Interviewer: The target is a type II toxin-antitoxin system RelE/ParE family toxin from Thermus, possibly just one domain of it.
Target sequence: MSSAPSSWTIRRKPSFAKDLKRLAKSLYKSDRQREEFLKVLFSFVEVLERHGPSSPLLDAEVMTGGLAPEGHKLYKFYLRPPHTRGASGQMRVLALVNETDQTVDLLMAYTHADYPKQPHPREIRERIEEGGDR
Starting binder, a 76-residue minibinder: QALSEEEIEEIARQVLAAARERFRPARRDGLSPAERRLYFNQSILLQLNQLARSRGLSPSEADEIARRVKRLYEAQ

This is the structural model for those sequences.
Amino acid sequence: MSSAPSSWTIRRKPSFAKDLKRLAKSLYKSDRQREEFLKVLFSFVEVLERHGPSSPLLDAEVMTGGLAPEGHKLYKFYLRPPHTRGASGQMRVLALVNETDQTVDLLMAYTHADYPKQPHPREIRERIEEGGDR
Amino acid sequence: QALSEEEIEEIARQVLAAARERFRPARRDGLSPAERRLYFNQSILLQLNQLARSRGLSPSEADEIARRVKRLYEAQ
């Protein structure tokens, strides 16, 4: 039996930040709805920080297929942006998780209006390999 | 001080009831089962996160409550 540290380090790749900006603009016409969207994202990040990526407060799958570097897991988190329907209401966040270091790198945010299934593995790999400011 | 099993159950039922009231049948029309699950889980996330902050619950306690809420939801 072991206890995990109380917090995780959450990092955002530059392209992830651009994804969020793009989604906020494409999904919403009003600042009020964009604010509601940001509250969902804030709560999501807060749970990642305080609870970790495996918290039952989050909906996630660990992706297989060999894309994750040694010592890492590639997570797909399921979110629903407020005031959306259909494909636009099926948001995903891809993240690279290192359980040893307790870090989460947020790689990509998209909806099924962007990618009906999933981004191509090459694109995901490019996000994993992206350097970035923090 | 850890919550008892009875306290976890009571809080979980309160959260589930609040989530159900917010997600009334009329608002569920037109959503697929998968969409309904995502909407409901996200409502639980927001409510539990707020409750944990206001009542000083630890992350471990909030996680346990979340697991119980999900079990109660799926039992129906």
């Amino acid at each position: 039996m072991s206890s995990a540290p109380s917090s995780w380090t959450i990092r955002r790749k530059p392209s992830f930040a651009k994804d969020l900006k793009r989604l906020a603009k494409s999904l919403y016409k009003s600042d009020r709805q964009r604010e509601e969207f940001l509250k969902v994202l804030f709560s999501f990040v807060e749970v990642l920080e305080r609870h970790g990526p495996s918290s039952p407060l989050l909906d996630a799958e660990v992706m297989t297929g060999g894309l994750a570097p040694e010592g890492h897991k590639l997570y797909k988190f399921y979110l629903r942006p407020p005031h959306t329907r259909g494909a636009s209401g099926q948001m995903r966040v891809l993240a690279l998780v290192n359980e040893t270091d307790q870090t989460v790198d947020l790689l990509m945010a998209y909806t099924h209006a962007d990618y009906p299934k999933q981004p191509h593995p090459r694109e995901i790999r490019e996000r994993i390999e992206e350097g970035g400011d923090r | 001080q850890a919550l008892s099993e009875e306290e976890i159950e009571e809080i979980a039922r309160q959260v589930l009831a609040a989530a159900r009231e917010r997600f009334r049948p009329a608002r569920r029309d037109g959503l697929s089962p998968a969409e309904r699950r995502l909407y409901f889980n996200q409502s639980i996330l927001l409510q539990l996160n707020q409750l944990a902050r206001s009542r000083g619950l630890s992350p471990s306690e909030a996680d346990e409550i979340a697991r119980r809420v999900k079990r109660l939801y799926e039992a129906q």
Every structure and every shift in binding we discuss is computed by scoring modelled interfaces, and none of it has been measured. I'll call the best design so far the template. The first candidate carries one mutation, E35S, on helix 2 of the binder. True or false: it and the template bind the target about equally?

Designer: True, by the prediction: about equally, so the template stays as it is. Binder E35 only grazes target R80, G86 and Q90. The serine still brushes R80 and Q90 but no longer reaches G86. Serine is smaller and uncharged, and with so little contact to begin with, there was probably not much to lose.

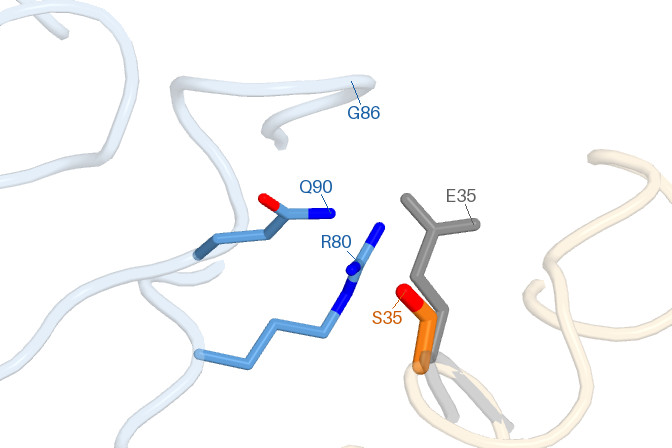
Close-up of E35S, with the old side chain in gray, the new one in orange and target residues R80, G86 and Q90 in blue. The close-ups each come from a single predicted structure, whose polar contacts are dashed; a bond that most other predictions lack is treated as absent in the text.

Interviewer: Suppose the same template acquires E35L and Q42H together, both on helix 2. Which way would binding move?

Designer: Downward, and by a large margin in the prediction, so neither mutation is kept. In the template, the Q42 side chain hydrogen-bonds to the backbone of target R80 and lies against that residue, while E35 makes only its light touches. The model can't place the new side chains with confidence, so their contacts can't be read. Histidine's bulkier ring may not fit where glutamine did, but the two mutations came together and the blame can't be divided.

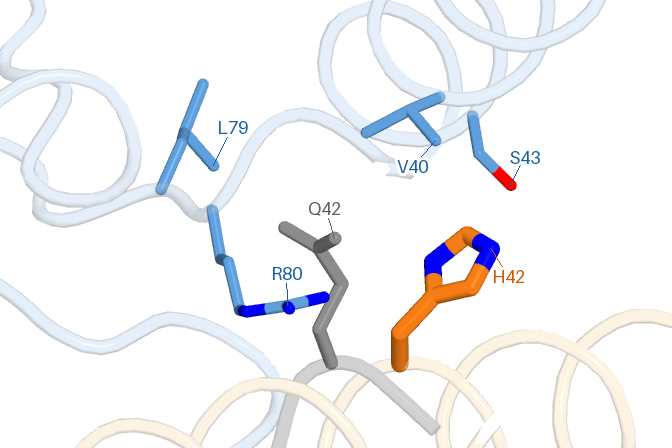
Close-up of Q42H, with target residues V40, S43, L79 and R80.

Interviewer: Next come three mutations on the unchanged template: L31V in a loop, and L45T and R53N on helix 2. Do they raise, lower or preserve binding?

Designer: They lower it, according to the prediction, and the template stands. Before the change, binder L45 sits against target V47 and L57, R53 forms a salt bridge with target E46, and L31 just reaches R80. No reliable pose shows what replaces those contacts. A likely reason is that threonine offers less greasy surface and asparagine has no charge to pair with E46, though the candidate can't say which mutation matters most.

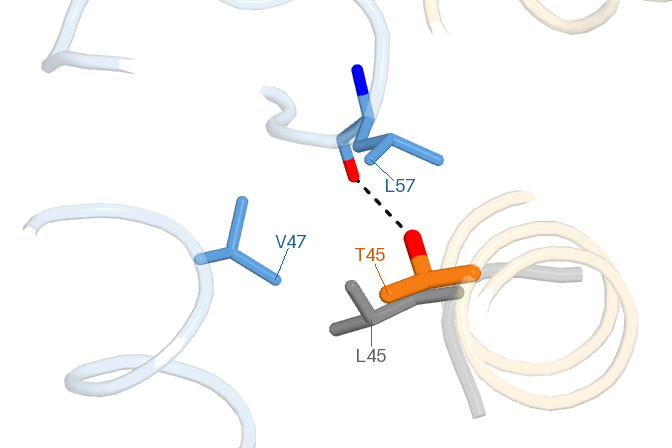
Close-up of L45T, with target residues V47 and L57.

Interviewer: Now a single mutation on helix 3, D63Q. Does it improve binding, or is it a liability?

Designer: It's a serious liability in the prediction, and it is dropped. Binder D63 hydrogen-bonds to target H51 and S55 and rests against P56. With glutamine there, the modelled interface is too uncertain to show any contacts. Glutamine is polar but neutral, so the loss of aspartate's negative charge beside a histidine is a plausible cause. Since nothing else changed, the predicted drop does belong to this mutation.

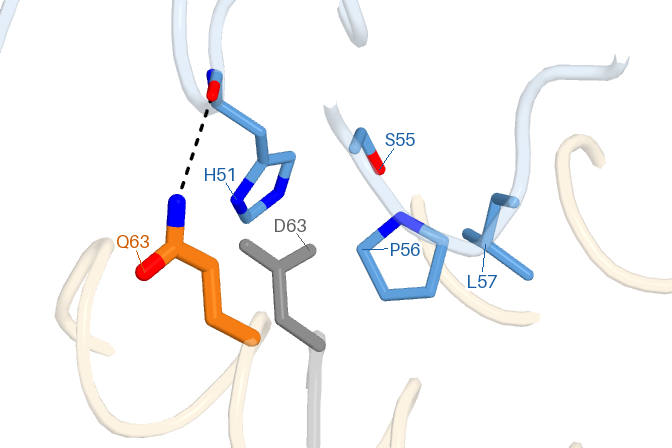
Close-up of D63Q, with target residues H51, S55, P56 and L57.

Interviewer: The same position comes up again, in a trio: A34D on helix 2, with P59V and D63E on helix 3. Is it true or false that this variant and the template bind about equally?

Designer: True, as far as the prediction can tell, so the template doesn't change. Position 34 has no steady contact with the target before or after. Binder P59 leans on target H51, and the valine leans on both R50 and H51. E63 keeps the hydrogen bond to H51 and the contact with P56, but not the bond to S55. Elsewhere, binder L46 now meets target V40, and the backbone of binder L57 hydrogen-bonds to target R50. Glutamate keeps the negative charge, which may be why the swap is tolerated here.

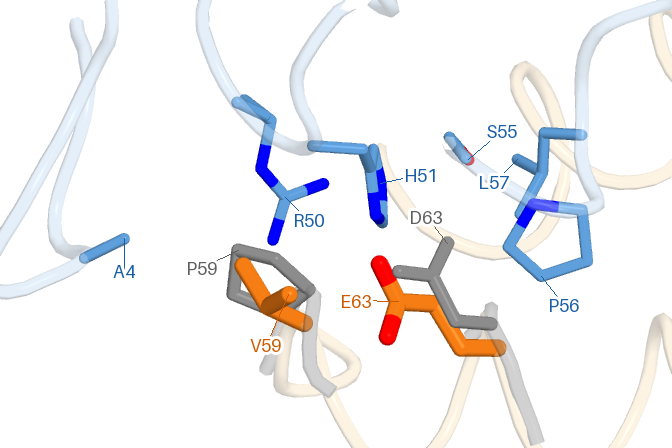
Close-up of D63E and P59V, with target residues R50, H51, S55 and P56 among those drawn.

Interviewer: And if the template takes D63E again, this time with L46F on helix 2, which direction does binding go?

Designer: Sharply downward, the model expects, and the template is kept. Binder L46 has only a slight contact with target S43, while D63 has its bonds to H51 and S55. The new arrangement isn't modelled with any certainty. D63E was just part of a candidate that held level, so suspicion leans towards L46F, whose larger aromatic ring may be hard to accommodate. That remains an inference, because L46F was not tried alone.

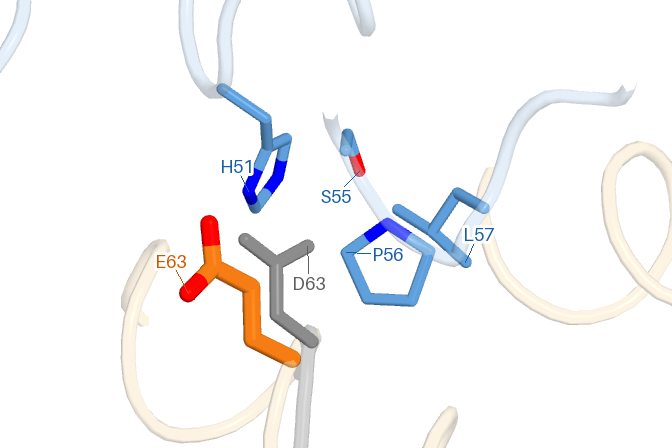
Close-up of D63E, with target residues H51, S55, P56 and L57.

Interviewer: Staying with that template, the next candidate pairs N49H on helix 2 with A66V on helix 3. Is binding raised, lowered or preserved?

Designer: Lowered, and heavily, in the prediction, so both mutations are set aside. Binder N49 hydrogen-bonds to target E46, and A66 nestles against target P56 and L57. The variant's own contacts can't be trusted enough to describe. Valine is bulkier than alanine and could crowd that contact, but the pair gives no way to tell its effect from the histidine's.

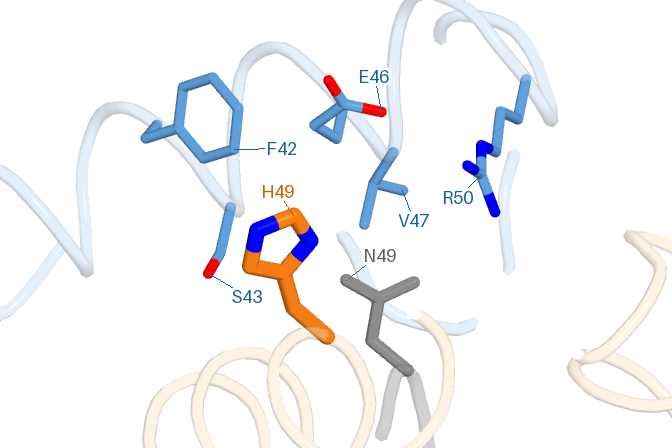
Close-up of N49H, with target residues S43, E46, V47 and R50 among those drawn.

Interviewer: A62F is next, alone, on helix 3. Is it an improvement or a liability?

Designer: A liability, and a large one by prediction, so alanine stays. Binder A62 makes only a faint contact with target H51. Phenylalanine is far larger, and the model finds no dependable way to seat it. The likeliest reading is that there isn't room for a big ring so close to the target.

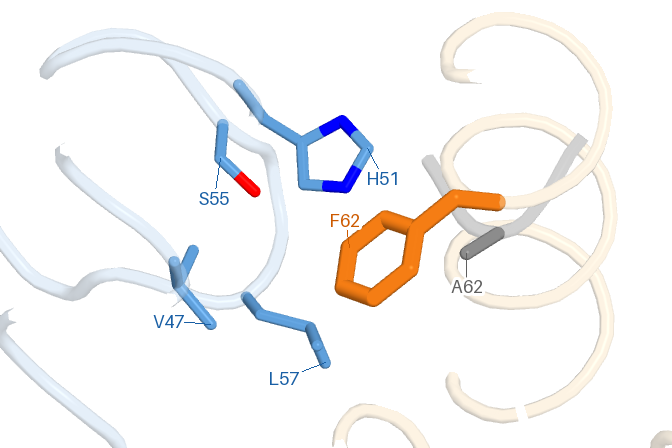
Close-up of A62F, with target residues V47, H51, S55 and L57.

Interviewer: Now a loop position on the binder, L57N. Would you say this variant and the template bind about equally, true or false?

Designer: False: the variant is predicted to bind worse, and the template holds. Binder L57 merely skims target R50, and the asparagine has no clearly modelled contact at all. Such a thin contact doesn't explain the result well. Asparagine is polar where leucine is greasy, but whether that is the cause can't be read from the contacts.

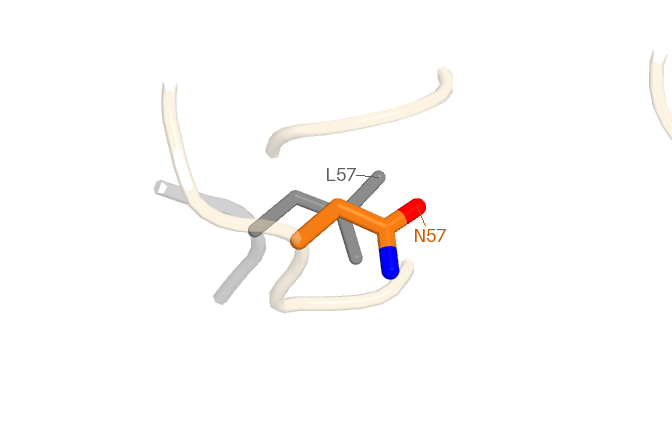
Close-up of L57N, where no target residue is close enough to be drawn.

Interviewer: Say the template acquires L45K on helix 2 and A62V on helix 3. Where does binding head?

Designer: Well down, in the prediction, and the template carries on unaltered. Binder L45 sits on target V47 and L57, both greasy, and A62 lightly meets H51. The model offers no firm picture of either replacement. A positive charge set against a greasy patch is an obvious suspect, yet A62V may contribute as well.

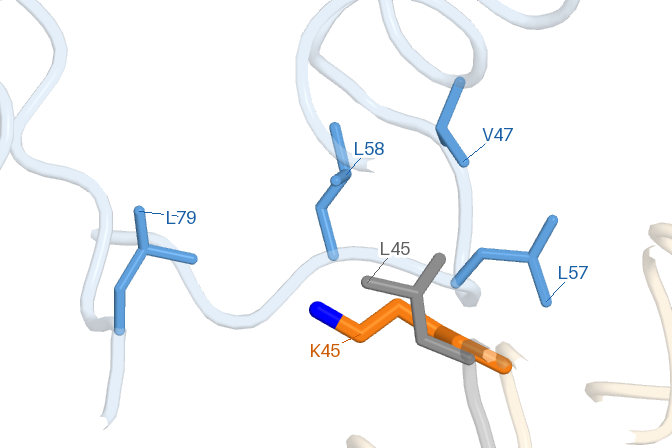
Close-up of L45K, with target residues V47, L57, L58 and L79.

Interviewer: Three at once now: L38F on helix 2, with A62R and K70N on helix 3. Do they raise, lower or preserve binding?

Designer: They lower it by a wide margin, the prediction says, and none is carried forward. In the template, binder L38 covers target Y78 and A62 grazes H51. K70 forms a salt bridge with target D59, and its side chain also hydrogen-bonds to the backbone of P56. What the variant does instead is unclear. Asparagine can't supply the positive charge that pairs with D59, which may be part of the cost, but three mutations share this result.

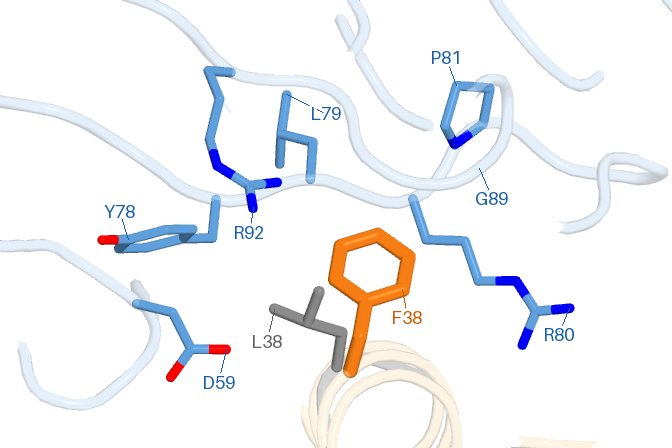
Close-up of L38F, laid onto the earlier design's pose, with target residues D59, Y78, L79 and R80 among those drawn.

Interviewer: Back to position 59 on helix 3, with P59K alone. Does it help, or is it a liability?

Designer: It's a liability, with a large predicted loss, so proline remains. Binder P59 rests on target H51, with target R50 close by. The lysine can't be placed with confidence. It brings a positive charge towards an arginine and a histidine, and repulsion is a reasonable explanation. Valine, which is uncharged, was tolerated here as part of the earlier trio.

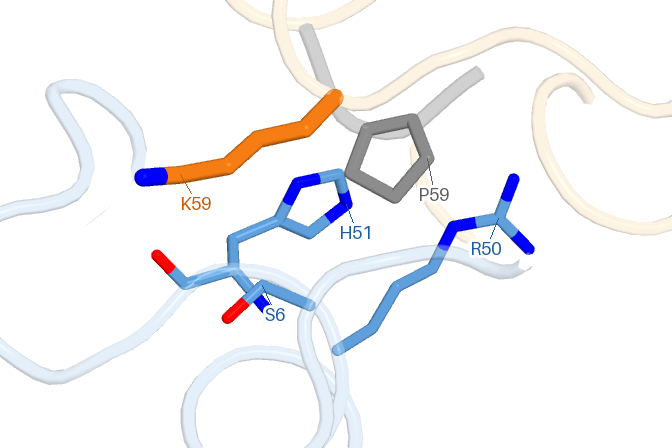
Close-up of P59K, with target residues S6, R50 and H51.

Interviewer: Another single mutation on the same template, Q42N on helix 2. True or false: the two bind about equally?

Designer: False: the variant is predicted to bind better, and by a lot, so N42 joins the template. Curiously, the contacts at the position itself don't change. The asparagine side chain still hydrogen-bonds to the backbone of target R80 and still lies against that residue. Elsewhere, binder L46 gains contact with target V40, while L45 loses L57. Asparagine is shorter and may simply fit more neatly, but the listed contacts don't account for so large a gain.

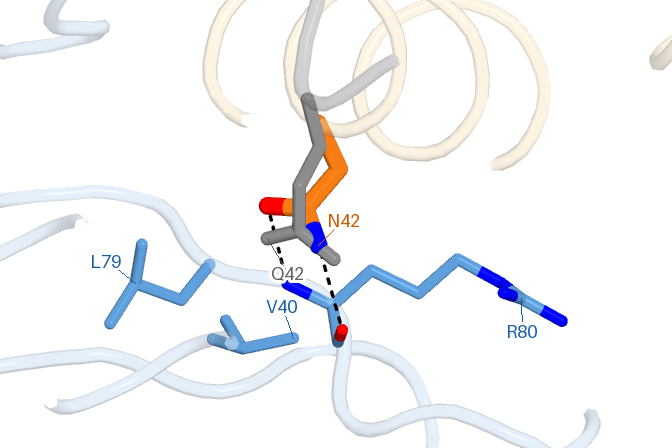
Close-up of Q42N, with target residues V40, L79 and R80.

Interviewer: With N42 in the template, suppose it acquires E35Q and L45M, both on helix 2. Which way does binding move?

Designer: Upward, in the prediction, and both mutations are carried forward. In the N42 template, the E35 side chain hydrogen-bonds to the backbone of target G86, and glutamine reduces that to a light touch on G86 and Q90. Binder L45 packs against target F44 and V47, and methionine against F44 and L57. Binder R53 also loses its contact with E46. Methionine stays greasy, which suits those neighbours, but the gain comes despite some lost contacts and can't be assigned to either mutation.

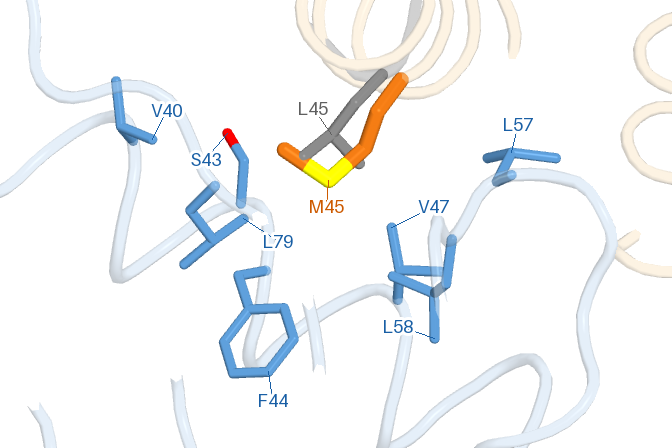
Close-up of L45M, with target residues F44, V47, L57 and L79 among those drawn.

Interviewer: The template now holds Q35, N42 and M45. Add L46Y and L48E on helix 2: is binding raised, lowered or preserved?

Designer: Lowered, and by a large step as modelled, so both leucines stay. Binder L46 packs against target V40, and L48 against target L57. No trustworthy pose exists for the tyrosine or the glutamate. Placing a charge against a greasy leucine is a likely cost, though the tyrosine's added bulk may matter too.

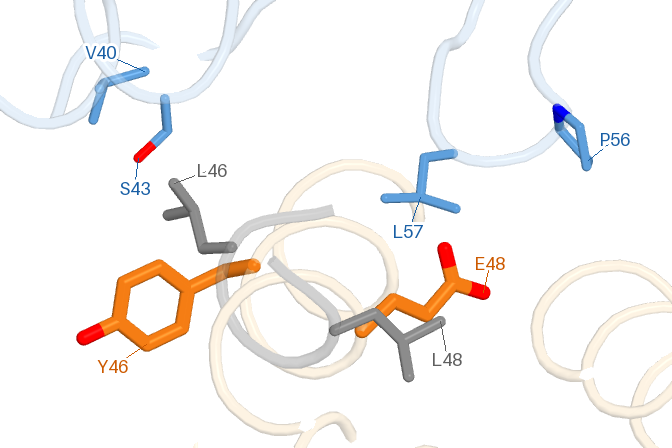
Close-up of L46Y and L48E, laid onto the earlier design's pose, with target residues V40, S43, P56 and L57.

Interviewer: On helix 3, P59S arrives together with D63I. An improvement or a liability?

Designer: A liability, with binding expected to fall steeply, and the template is unchanged. Binder P59 now leans on both target R50 and H51, and D63 hydrogen-bonds to H51 and S55 while resting on P56. The replacements have no well-defined contacts. Isoleucine's side chain can neither hydrogen-bond nor carry a charge, so it can't stand in for aspartate. How much the serine adds to the loss is unknown.

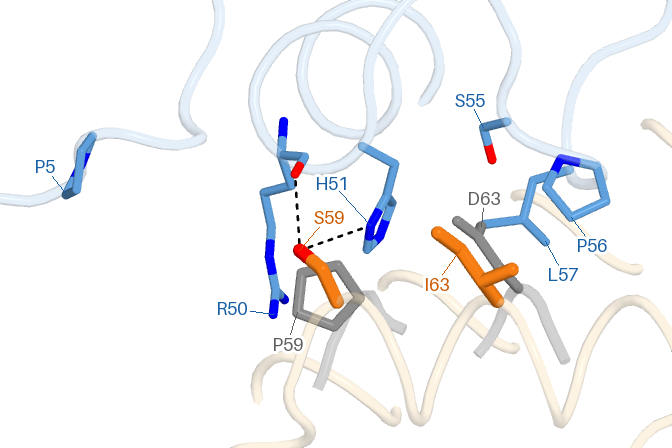
Close-up of D63I and P59S, with target residues R50, H51, S55 and P56 among those drawn.

Interviewer: Position 63 once more, as D63N, alongside L48F on helix 2. Is it true that this variant and the template bind about equally?

Designer: False: it is predicted to bind much worse, and neither mutation is kept. Binder L48 sits on target L57, and D63 holds H51 and S55. The model is too unsure of the variant to say what survives. Asparagine is close to aspartate in size but has no charge, so this agrees with the D63Q result, although L48F could be responsible for some or all of the drop.

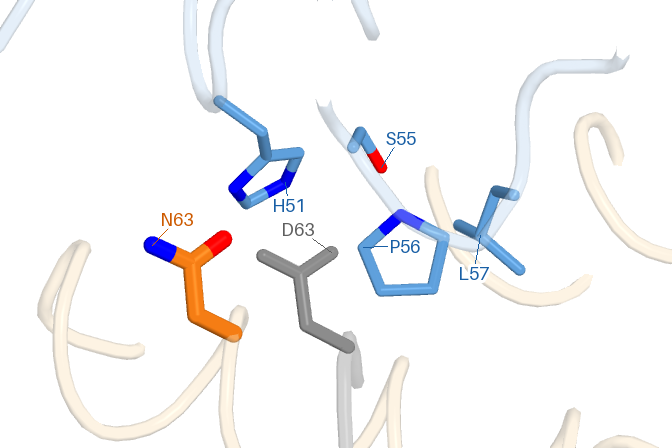
Close-up of D63N, with target residues H51, S55, P56 and L57.

Interviewer: On that same template, the next candidate combines F23N on helix 1 with N49H and A52S on helix 2. In which direction would binding shift?

Designer: Upward, by the prediction, and all three mutations enter the template. Position 23 has no steady target contact either way. Binder N49 hydrogen-bonds to target E46 and touches V47. The histidine keeps both and adds S43. A52 barely meets target R50, whereas S52 hydrogen-bonds to it. Binder M45 also reaches L79, and the backbones of binder L57 and P59 hydrogen-bond to target R50 and H51 respectively. A polar serine beside an arginine makes sense, but the three mutations can't be credited separately.

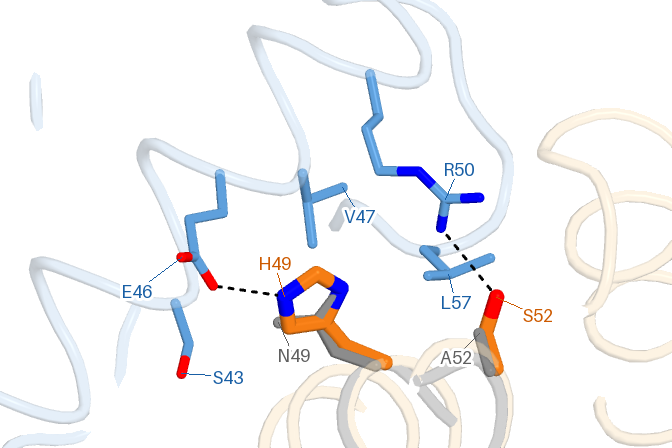
Close-up of N49H and A52S, with target residues S43, E46, V47 and R50 among those drawn.

Interviewer: That was the last candidate. Which design ends up best?

Designer: The template as it now stands, with F23N, E35Q, Q42N, L45M, N49H and A52S. It is predicted to bind far better than the starting binder, and its modelled interface is confident.
Final binder: QALSEEEIEEIARQVLAAARERNRPARRDGLSPAQRRLYFNNSIMLQLHQLSRSRGLSPSEADEIARRVKRLYEAQ

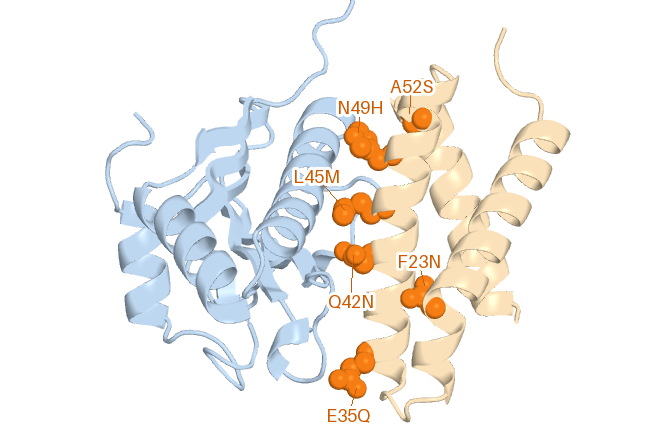
The whole final complex, with the target in pale blue, the binder in pale orange and the side chains that differ from the start shown as orange spheres.

Interviewer: So what does this target want from a binder?

Designer: The predictions favor a greasy stripe along helix 2, flanked by polar and charged contacts. Binder positions 38, 45, 46 and 48 face target residues such as Y78, V40, F44 and L57. Leucine serves at 38, 46 and 48, and methionine is at least compatible with 45. Polar, charged or aromatic replacements along this stripe all sat in candidates that lost, though always with other mutations.

Beside the stripe, position 42 wants a compact amide: asparagine is the clearest single gain, with its side chain bonded to the backbone of R80. N41 holds target D59 throughout and was never varied. Histidine at 49, near E46, and serine at 52, near R50, look favorable together, but histidine also appeared in a losing pair with A66V.

On helix 3, position 63 wants a negative charge near H51 and S55. Aspartate is the safest choice, glutamate gave mixed results in combinations, and neutral glutamine alone was costly. Position 59 should avoid a positive charge near R50 and H51. Position 62 should stay small, since phenylalanine alone was costly. The lysine at 70 is best left alone, as its one replacement came in a losing trio. Position 35 seems forgiving of serine, and glutamine fits within a winning pair.